# Mutations in a minibinder against a Paenibacillus HPt domain protein

The target was an HPt domain-containing protein from Paenibacillus, and the sequence used may represent just one domain. The site was largely helical, with an acidic stretch, a hydrophobic patch and a basic edge.

Target sequence: MDQTPIKVWVDEDIAELIPGYMERRRVDLVMISEALQVEDFEKIMVIGHSMKGSGGGYGFPFISEIGRELEGHVVLKNAEGIILCRDLLEYYIRHLDILVKPSER

Starting minibinder, 94 residues: MSKAARRLARYFHKLLKQAMAYFEKKGDKEKLKKAEELQQKFIKIFNAWFDADGNPGLQKKYYEELRELAKEVDKLGFTPDLKGYDLEEILSKA

Structure prediction before any mutation:
């Protein structure tokens, strides 16, 4: 039961950077889960901050939004909310369909 | 992504694409492969640099790696057309 791909347009001059960016986000999924198991909320906060700061710049404002929500849940030590953010990130990455637009000047 | 970061990405995109096109046209398979390897190295450095936001010491390390990468491309022996781009100016603002 696959869902419709989530289409995102990126500039050609950064398109080659995207696979590596997403691989680093896949590592974040593992690190969030491991950090939560040992209640290392500080590590999860660092991950959330990094996602919030980087997503929009690479053309993925939704990753920035997930990072912001993750930070909010970490402040409250809301384990359920942290897991929901992790799952949402995984779903988003899995269903992305990245389209390249011509570079402007 | 900041204007400076975008210009940095565009600088190396232009540099490496020109290198690969030049050596492909000359039929120099060895230097073409090297240019492709340098493109992959750039991708790793840039993504690591961008993730290092908030860590000036680590970002400075990556600036040096980008300078060294540009020198490696220069050693391949072609003249890039990078009008309007000055790597040191871009790095100073990134």
């Amino acid at each position: 039961m696959d869902q419709t791909p989530i289409k995102v347009w990126v500039d050609e001059d950064i398109a080659e950077l995207i696979p590596g960016y997403m691989e680093r986000r896949r590592v974040d999924l593992v690190m969030i889960s491991e950090a939560l198991q040992v209640e290392d909320f500080e590590k999860i906060m660092v991950i959330g901050h990094s996602m919030k700061g980087s997503g929009g710049g690479y053309g993925f404002p939704f990753i920035s939004e997930i990072g912001r929500e993750l930070e909010g849940h970490v402040v409250l030590k809301n384990a359920e909310g942290i897991i929901l953010c992790r799952d949402l990130l995984e779903y988003y990455i899995r269903h992305l369909d990245i389209l390249v637009k011509p570079s402007e000047r | 992504m900041s204007k400076a970061a975008r210009r940095l990405a565009r600088y190396f995109h232009k540099l490496l694409k020109q290198a690969m096109a030049y050596f492909e046209k000359k039929g120099d398979k060895e230097k073409l492969k090297k240019a492709e390897e340098l493109q992959q190295k750039f991708i790793k450095i840039f993504n690591a640099w961008f993730d290092a936001d908030g860590n000036p010491g680590l970002q400075k390390k990556y600036y040096e790696e980008l300078r060294e990468l540009a020198k490696e491309v220069d050693k391949l022996g072609f003249t890039p057309d990078l009008k309007g781009y000055d790597l040191e100016e871009i790095l100073s603002k990134a």

The binder's first helix faced target Asp11, Asp13 and Ile14. Its second ran from target Glu16 across Leu17 and Tyr58 to Arg24 and Arg25. All structures and effects described here are predictions from models, untested by experiment. Each mutant was compared with its parent, the best design up to that point.

## F50Y

F50Y was predicted to stabilize the complex and was kept. In the second helix, tyrosine lay against target Ser54 and Tyr58 just as phenylalanine had, while binder Met1 gained a backbone hydrogen bond with target Gly57. A hydroxylated ring may suit this partly polar surface.

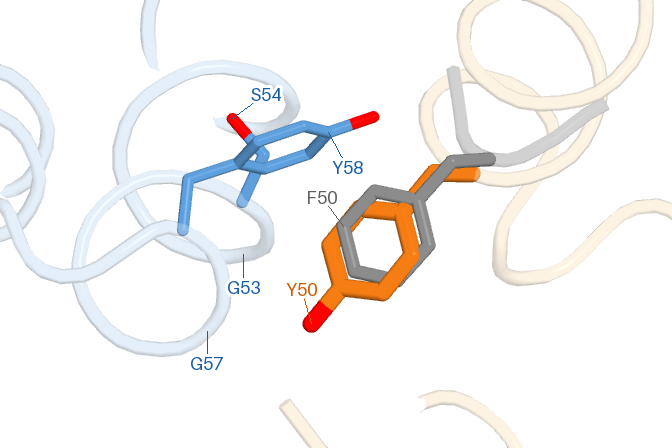
F50Y, with the old side chain in gray, the new one in orange, and target Gly53, Ser54, Gly57 and Tyr58 in blue. These views use one predicted model apiece and draw its polar contacts as dashes; the description keeps to bonds found in a majority of the models.

## D51E+Y85M

Together these mutations stabilized the modelled complex, and both were carried forward. Binder Glu51 preserved the aspartate's salt bridges to target Arg24 and Arg25 and added a hydrogen bond to Ser50, plausibly through its longer reach. Loop position 85 made no lasting target contact either way, though its contribution was not isolated.

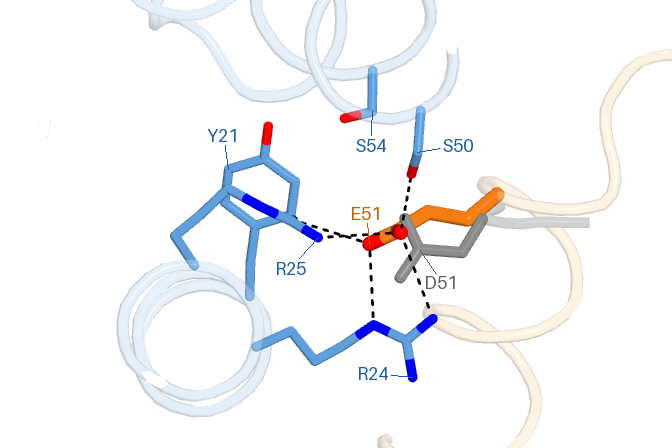
D51E beside target Tyr21, Arg24, Arg25, Ser50 and Ser54.

## R10T

R10T left predicted stability about the same, so the parent stayed. In the first helix, Arg10 had formed a salt bridge with target Asp13 and a hydrogen bond with Ser103. Threonine hydrogen-bonded to Asp13 instead, which may have compensated.

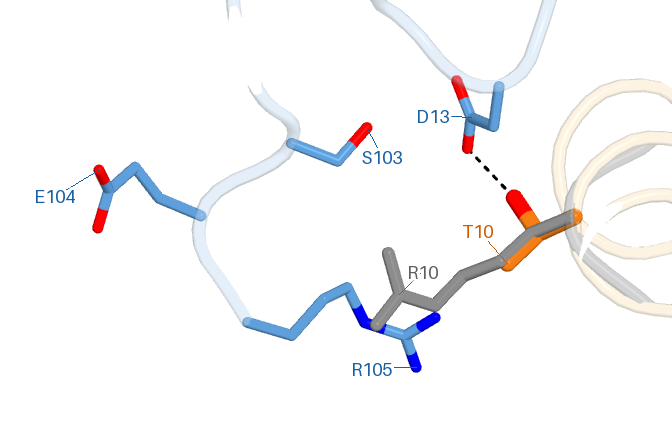
R10T with target Asp13, Ser103, Glu104 and Arg105.

## F42I

F42I was predicted to destabilize the complex severely and was dropped. Binder Phe42 had only grazed target Leu17, yet the mutant could not be placed reliably. So slight a contact does not explain the loss; perhaps the ring supported the binder's own helical packing.

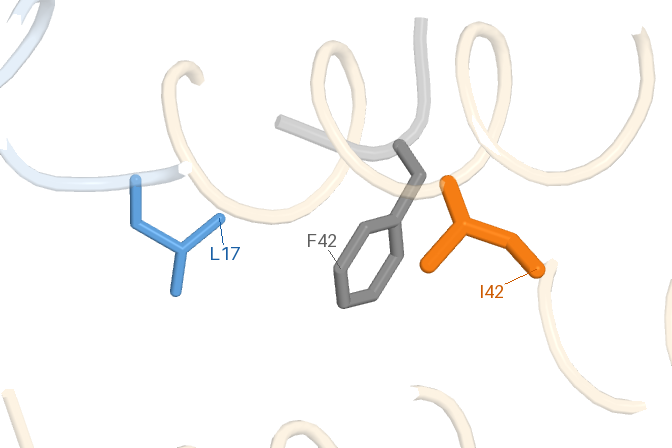
F42I near target Leu17.

## A9T+N47F

A large predicted destabilization ruled out A9T+N47F, whose binding orientation was uncertain. Binder Asn47 had hydrogen-bonded to target Tyr58 and the Leu17 backbone, which a phenylalanine side chain cannot do. Binder Ala9 had sat close to target Asp13, Ile14 and Leu17, where threonine might be crowded. Either mutation could have been responsible.

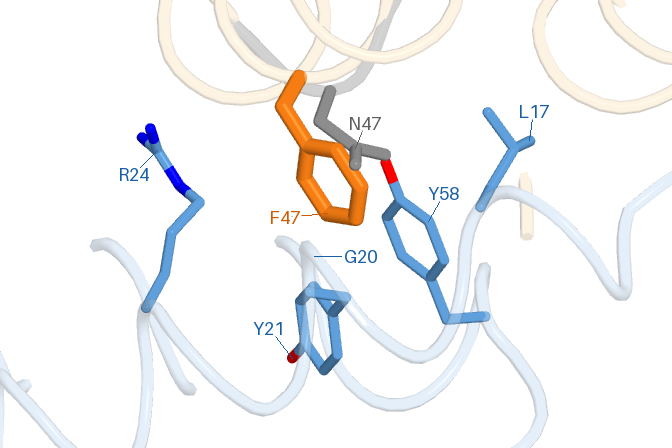
N47F laid onto the parent's pose, with target Leu17, Gly20, Tyr21, Arg24 and Tyr58.

## R6H

R6H was predicted to stabilize the complex and became the parent. Early in the first helix, arginine had paired with target Asp11 and rested on Ile14, whereas histidine simply lay against Asp11. These contacts offer no clear reason for the gain.

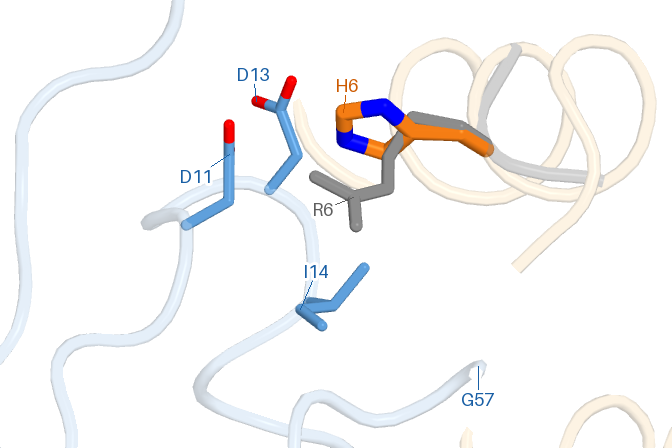
R6H with target Asp11, Asp13, Ile14 and Gly57.

## N47E+Y50F

This pair strongly destabilized the computed complex and was discarded, with no dependable binding mode emerging. Phenylalanine at binder position 50 had been accommodated in the starting design, so suspicion falls on N47E, although it was not tested alone. Glutamate cannot donate a hydrogen bond to the target's Leu17 backbone as asparagine can.

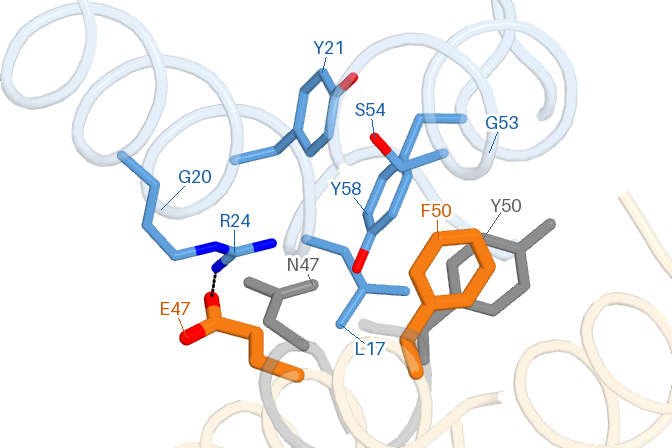
N47E+Y50F with target Leu17, Gly20, Tyr21, Arg24, Gly53, Ser54 and Tyr58.

## H13R+M20R

The predicted complex was more stable with H13R+M20R, and both first-helix arginines were retained. Arg13 exchanged histidine's hydrogen bond to target Glu16 for a salt bridge to Asp13 and contact with Glu12. Binder Arg20 paired with target Glu16, where methionine had made no persistent contact. Binder His6 and Arg10 also reached target Arg105. The added positive charge probably complemented the acidic stretch.

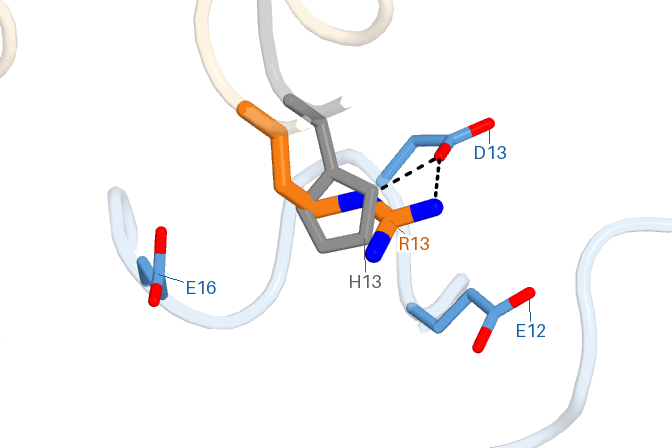
H13R facing target Glu12, Asp13 and Glu16.

## R13H

Restoring histidine alone was predicted to destabilize the complex, so Arg13 stayed. Histidine still touched target Glu12 and Asp13, but the salt bridge disappeared, as did the packing of binder His6 and Arg10 against target Arg105. Arg13 thus appeared to contribute in its own right in this parent.

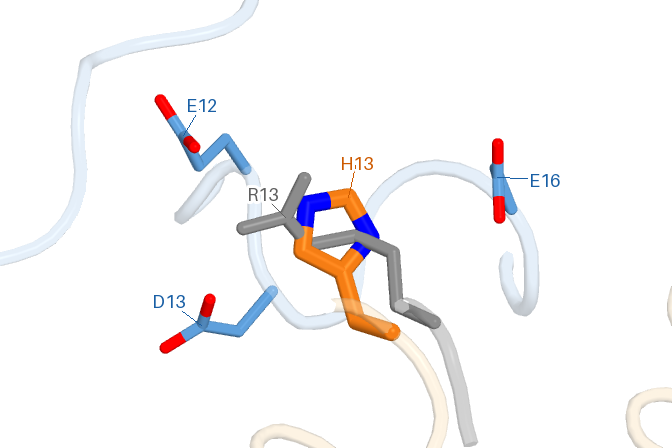
R13H with target Glu12, Asp13 and Glu16.

## R10K+R13A

R10K+R13A destabilized the modelled complex and was set aside. Both binder arginines had formed salt bridges with target Asp13; Lys10 merely rested against it and Ala13 scarcely reached it. Lysine kept the charge but apparently not arginine's geometry, though the cost cannot be divided between the mutations.

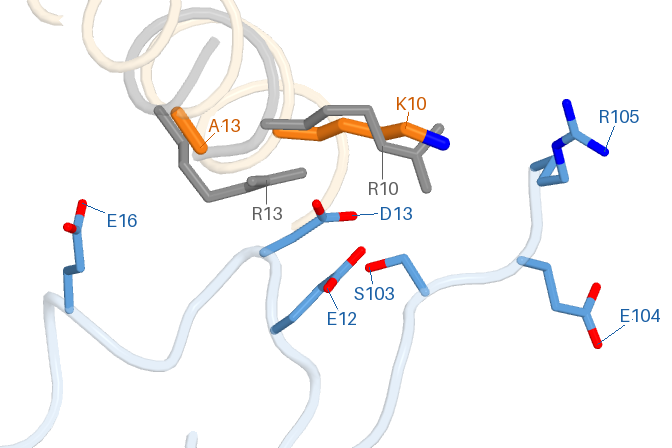
R10K+R13A with target Glu12, Asp13, Glu16, Ser103, Glu104 and Arg105.

## R10E

The charge reversal R10E was predicted to be destabilizing and was not kept. It removed the salt bridge to target Asp13 and the hydrogen bond to Ser103, and put a carboxylate next to Asp13. Since neutral threonine had been tolerated in an earlier parent, repulsion is a likelier cause than the missing arginine alone.

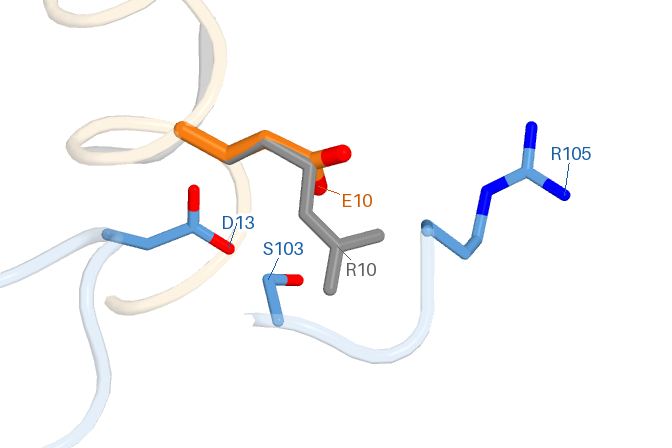
R10E beside target Asp13, Ser103 and Arg105.

## F46L+A48G

Predicted stability fell sharply with F46L+A48G, and the parent stood. Binder Leu46 still met target Leu17, and position 48 still brushed Arg24, but binder Arg20 lost its salt bridge to target Glu16 as contacts rearranged elsewhere. Leucine may cover the hydrophobic patch less well, and glycine may loosen the helix; neither was tested separately.

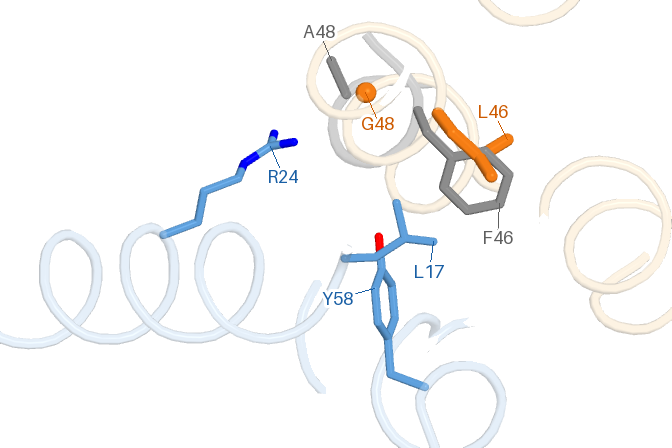
F46L+A48G with target Leu17, Arg24 and Tyr58.

## H6L+R7K

H6L+R7K had no appreciable predicted effect and was not adopted. Binder His6 had hydrogen-bonded to target Asp11, Asp13 and Arg105, while leucine only skimmed Ile14. Neither residue at binder position 7 engaged the target consistently. The histidine's bonds seemed dispensable, unless new packing between binder Glu51 and target Arg24 offset their loss.

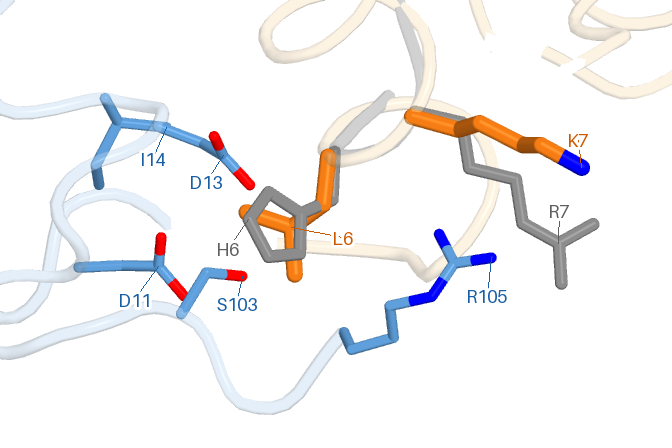
H6L+R7K with target Asp11, Asp13, Ile14, Ser103 and Arg105.

## I43A+G54D

This combination was predicted to stabilize the complex and became the parent. Binder Ile43 had pressed against target Glu16 and Leu17, which alanine hardly reached, and binder Gln39 went from hydrogen bonding with Glu16 to packing against it. The binder's loop position 54 had no regular target contact before or after. Relief of crowding or an effect on the loop is possible, but the contacts do not settle it.

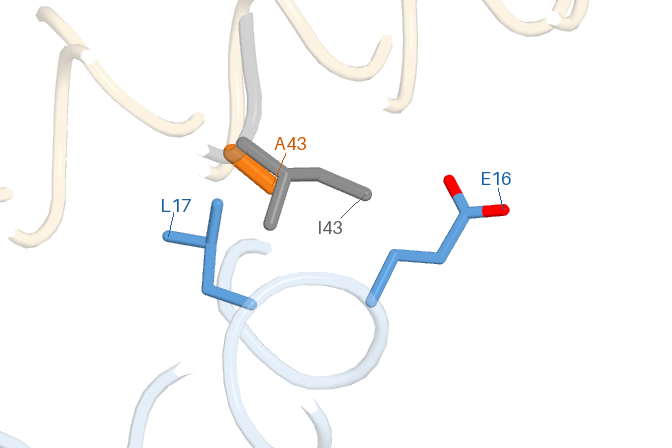
I43A near target Glu16 and Leu17.

## R13H+M85Y

Computed stability was essentially unchanged by R13H+M85Y, so neither reversion was kept. Binder His13 stayed against target Glu12 and Asp13 without arginine's salt bridges, and position 85 still lacked a sustained contact. R13H alone had been costly earlier, so its effect seemed to depend on the parent or the accompanying mutation.

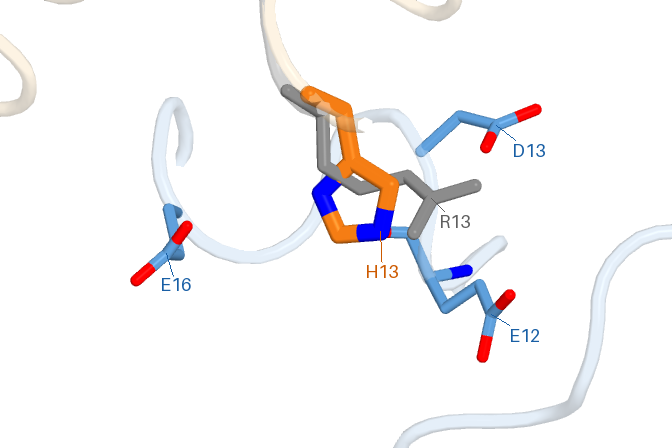
R13H alongside target Glu12, Asp13 and Glu16.

## F42Y

F42Y was predicted neither to stabilize nor to destabilize the complex, and phenylalanine remained. Both rings lay against target Leu17. Taken with F42I, this suggests that the position needed an aromatic ring and had room for a hydroxyl.

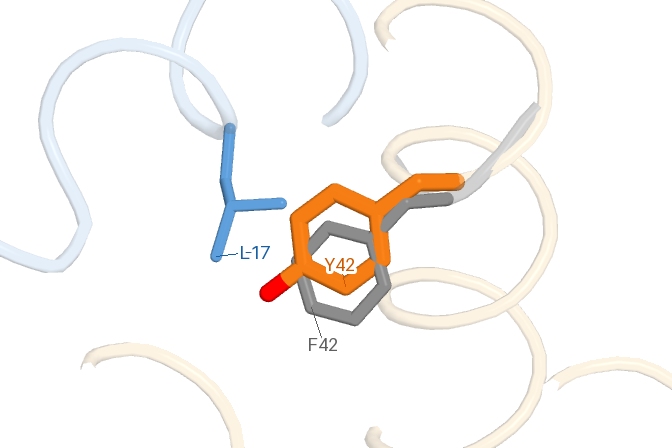
F42Y beside target Leu17.

## R20K+Q39R

R20K+Q39R greatly destabilized the predicted complex and was rejected. Binder Arg20 and Gln39 had both engaged target Glu16, by a salt bridge and by packing respectively. Neither replacement held a target contact, and the binder shifted position. Positive charge near Glu16 was evidently not enough, although the two mutations were not separated.

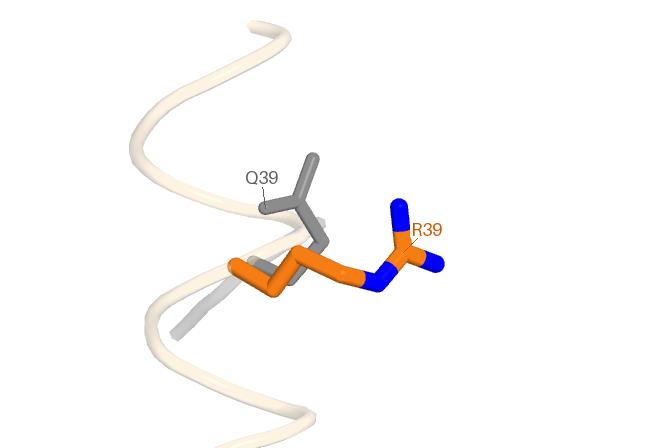
Q39R with the parent laid onto the new pose and no target residue close enough to be drawn.

## H6R

H6R made little difference to predicted stability, leaving the parent in place. Arginine regained its salt bridge to target Asp11 and gave up histidine's hydrogen bond to Asp13, perhaps an even trade. Histidine's earlier advantage did not carry over to this background.

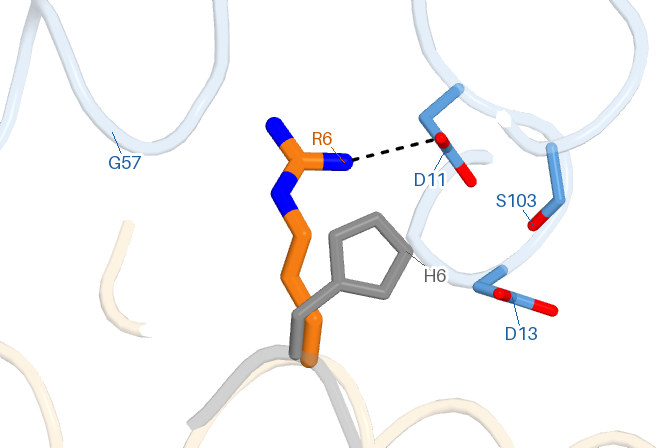
H6R with target Asp11, Asp13, Gly57 and Ser103.

## The design with R6H+H13R+M20R+I43A+F50Y+D51E+G54D+Y85M

The best design combined these mutations. It was predicted to form a far more stable complex than the starting binder, with a confidently modelled interface.

Final sequence: MSKAAHRLARYFRKLLKQARAYFEKKGDKEKLKKAEELQQKFAKIFNAWYEADDNPGLQKKYYEELRELAKEVDKLGFTPDLKGMDLEEILSKA

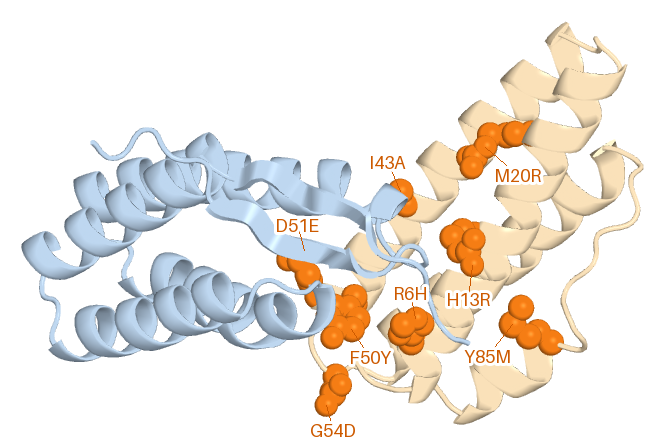
The whole final complex, with the target in pale blue, the binder in pale orange and side chains that differ from the start as orange spheres.

## What this target wants from a binder

On the binder's second helix, the predictions favored aromatic rings around target Leu17: phenylalanine or tyrosine at 42, and phenylalanine at 46. Next to these, Asn47 bonded to the target's Leu17 backbone and Tyr58, Tyr50 covered target Ser54 and Tyr58, and Glu51 paired with target Arg24 and Arg25. Alanine sufficed at 43.

On the first helix, they favored arginines at 10, 13 and 20, facing target Glu12, Asp13 and Glu16. There was some latitude here: threonine at 10 and histidine at 13 were tolerated in particular backgrounds, and position 6 accepted varied side chains.

The predictions argued against an acid at binder position 10 and isoleucine at 42. They also strongly disfavored mutants that replaced Asn47, Phe46 with Ala48, or Arg20 with Gln39, though that evidence came entirely from paired mutations.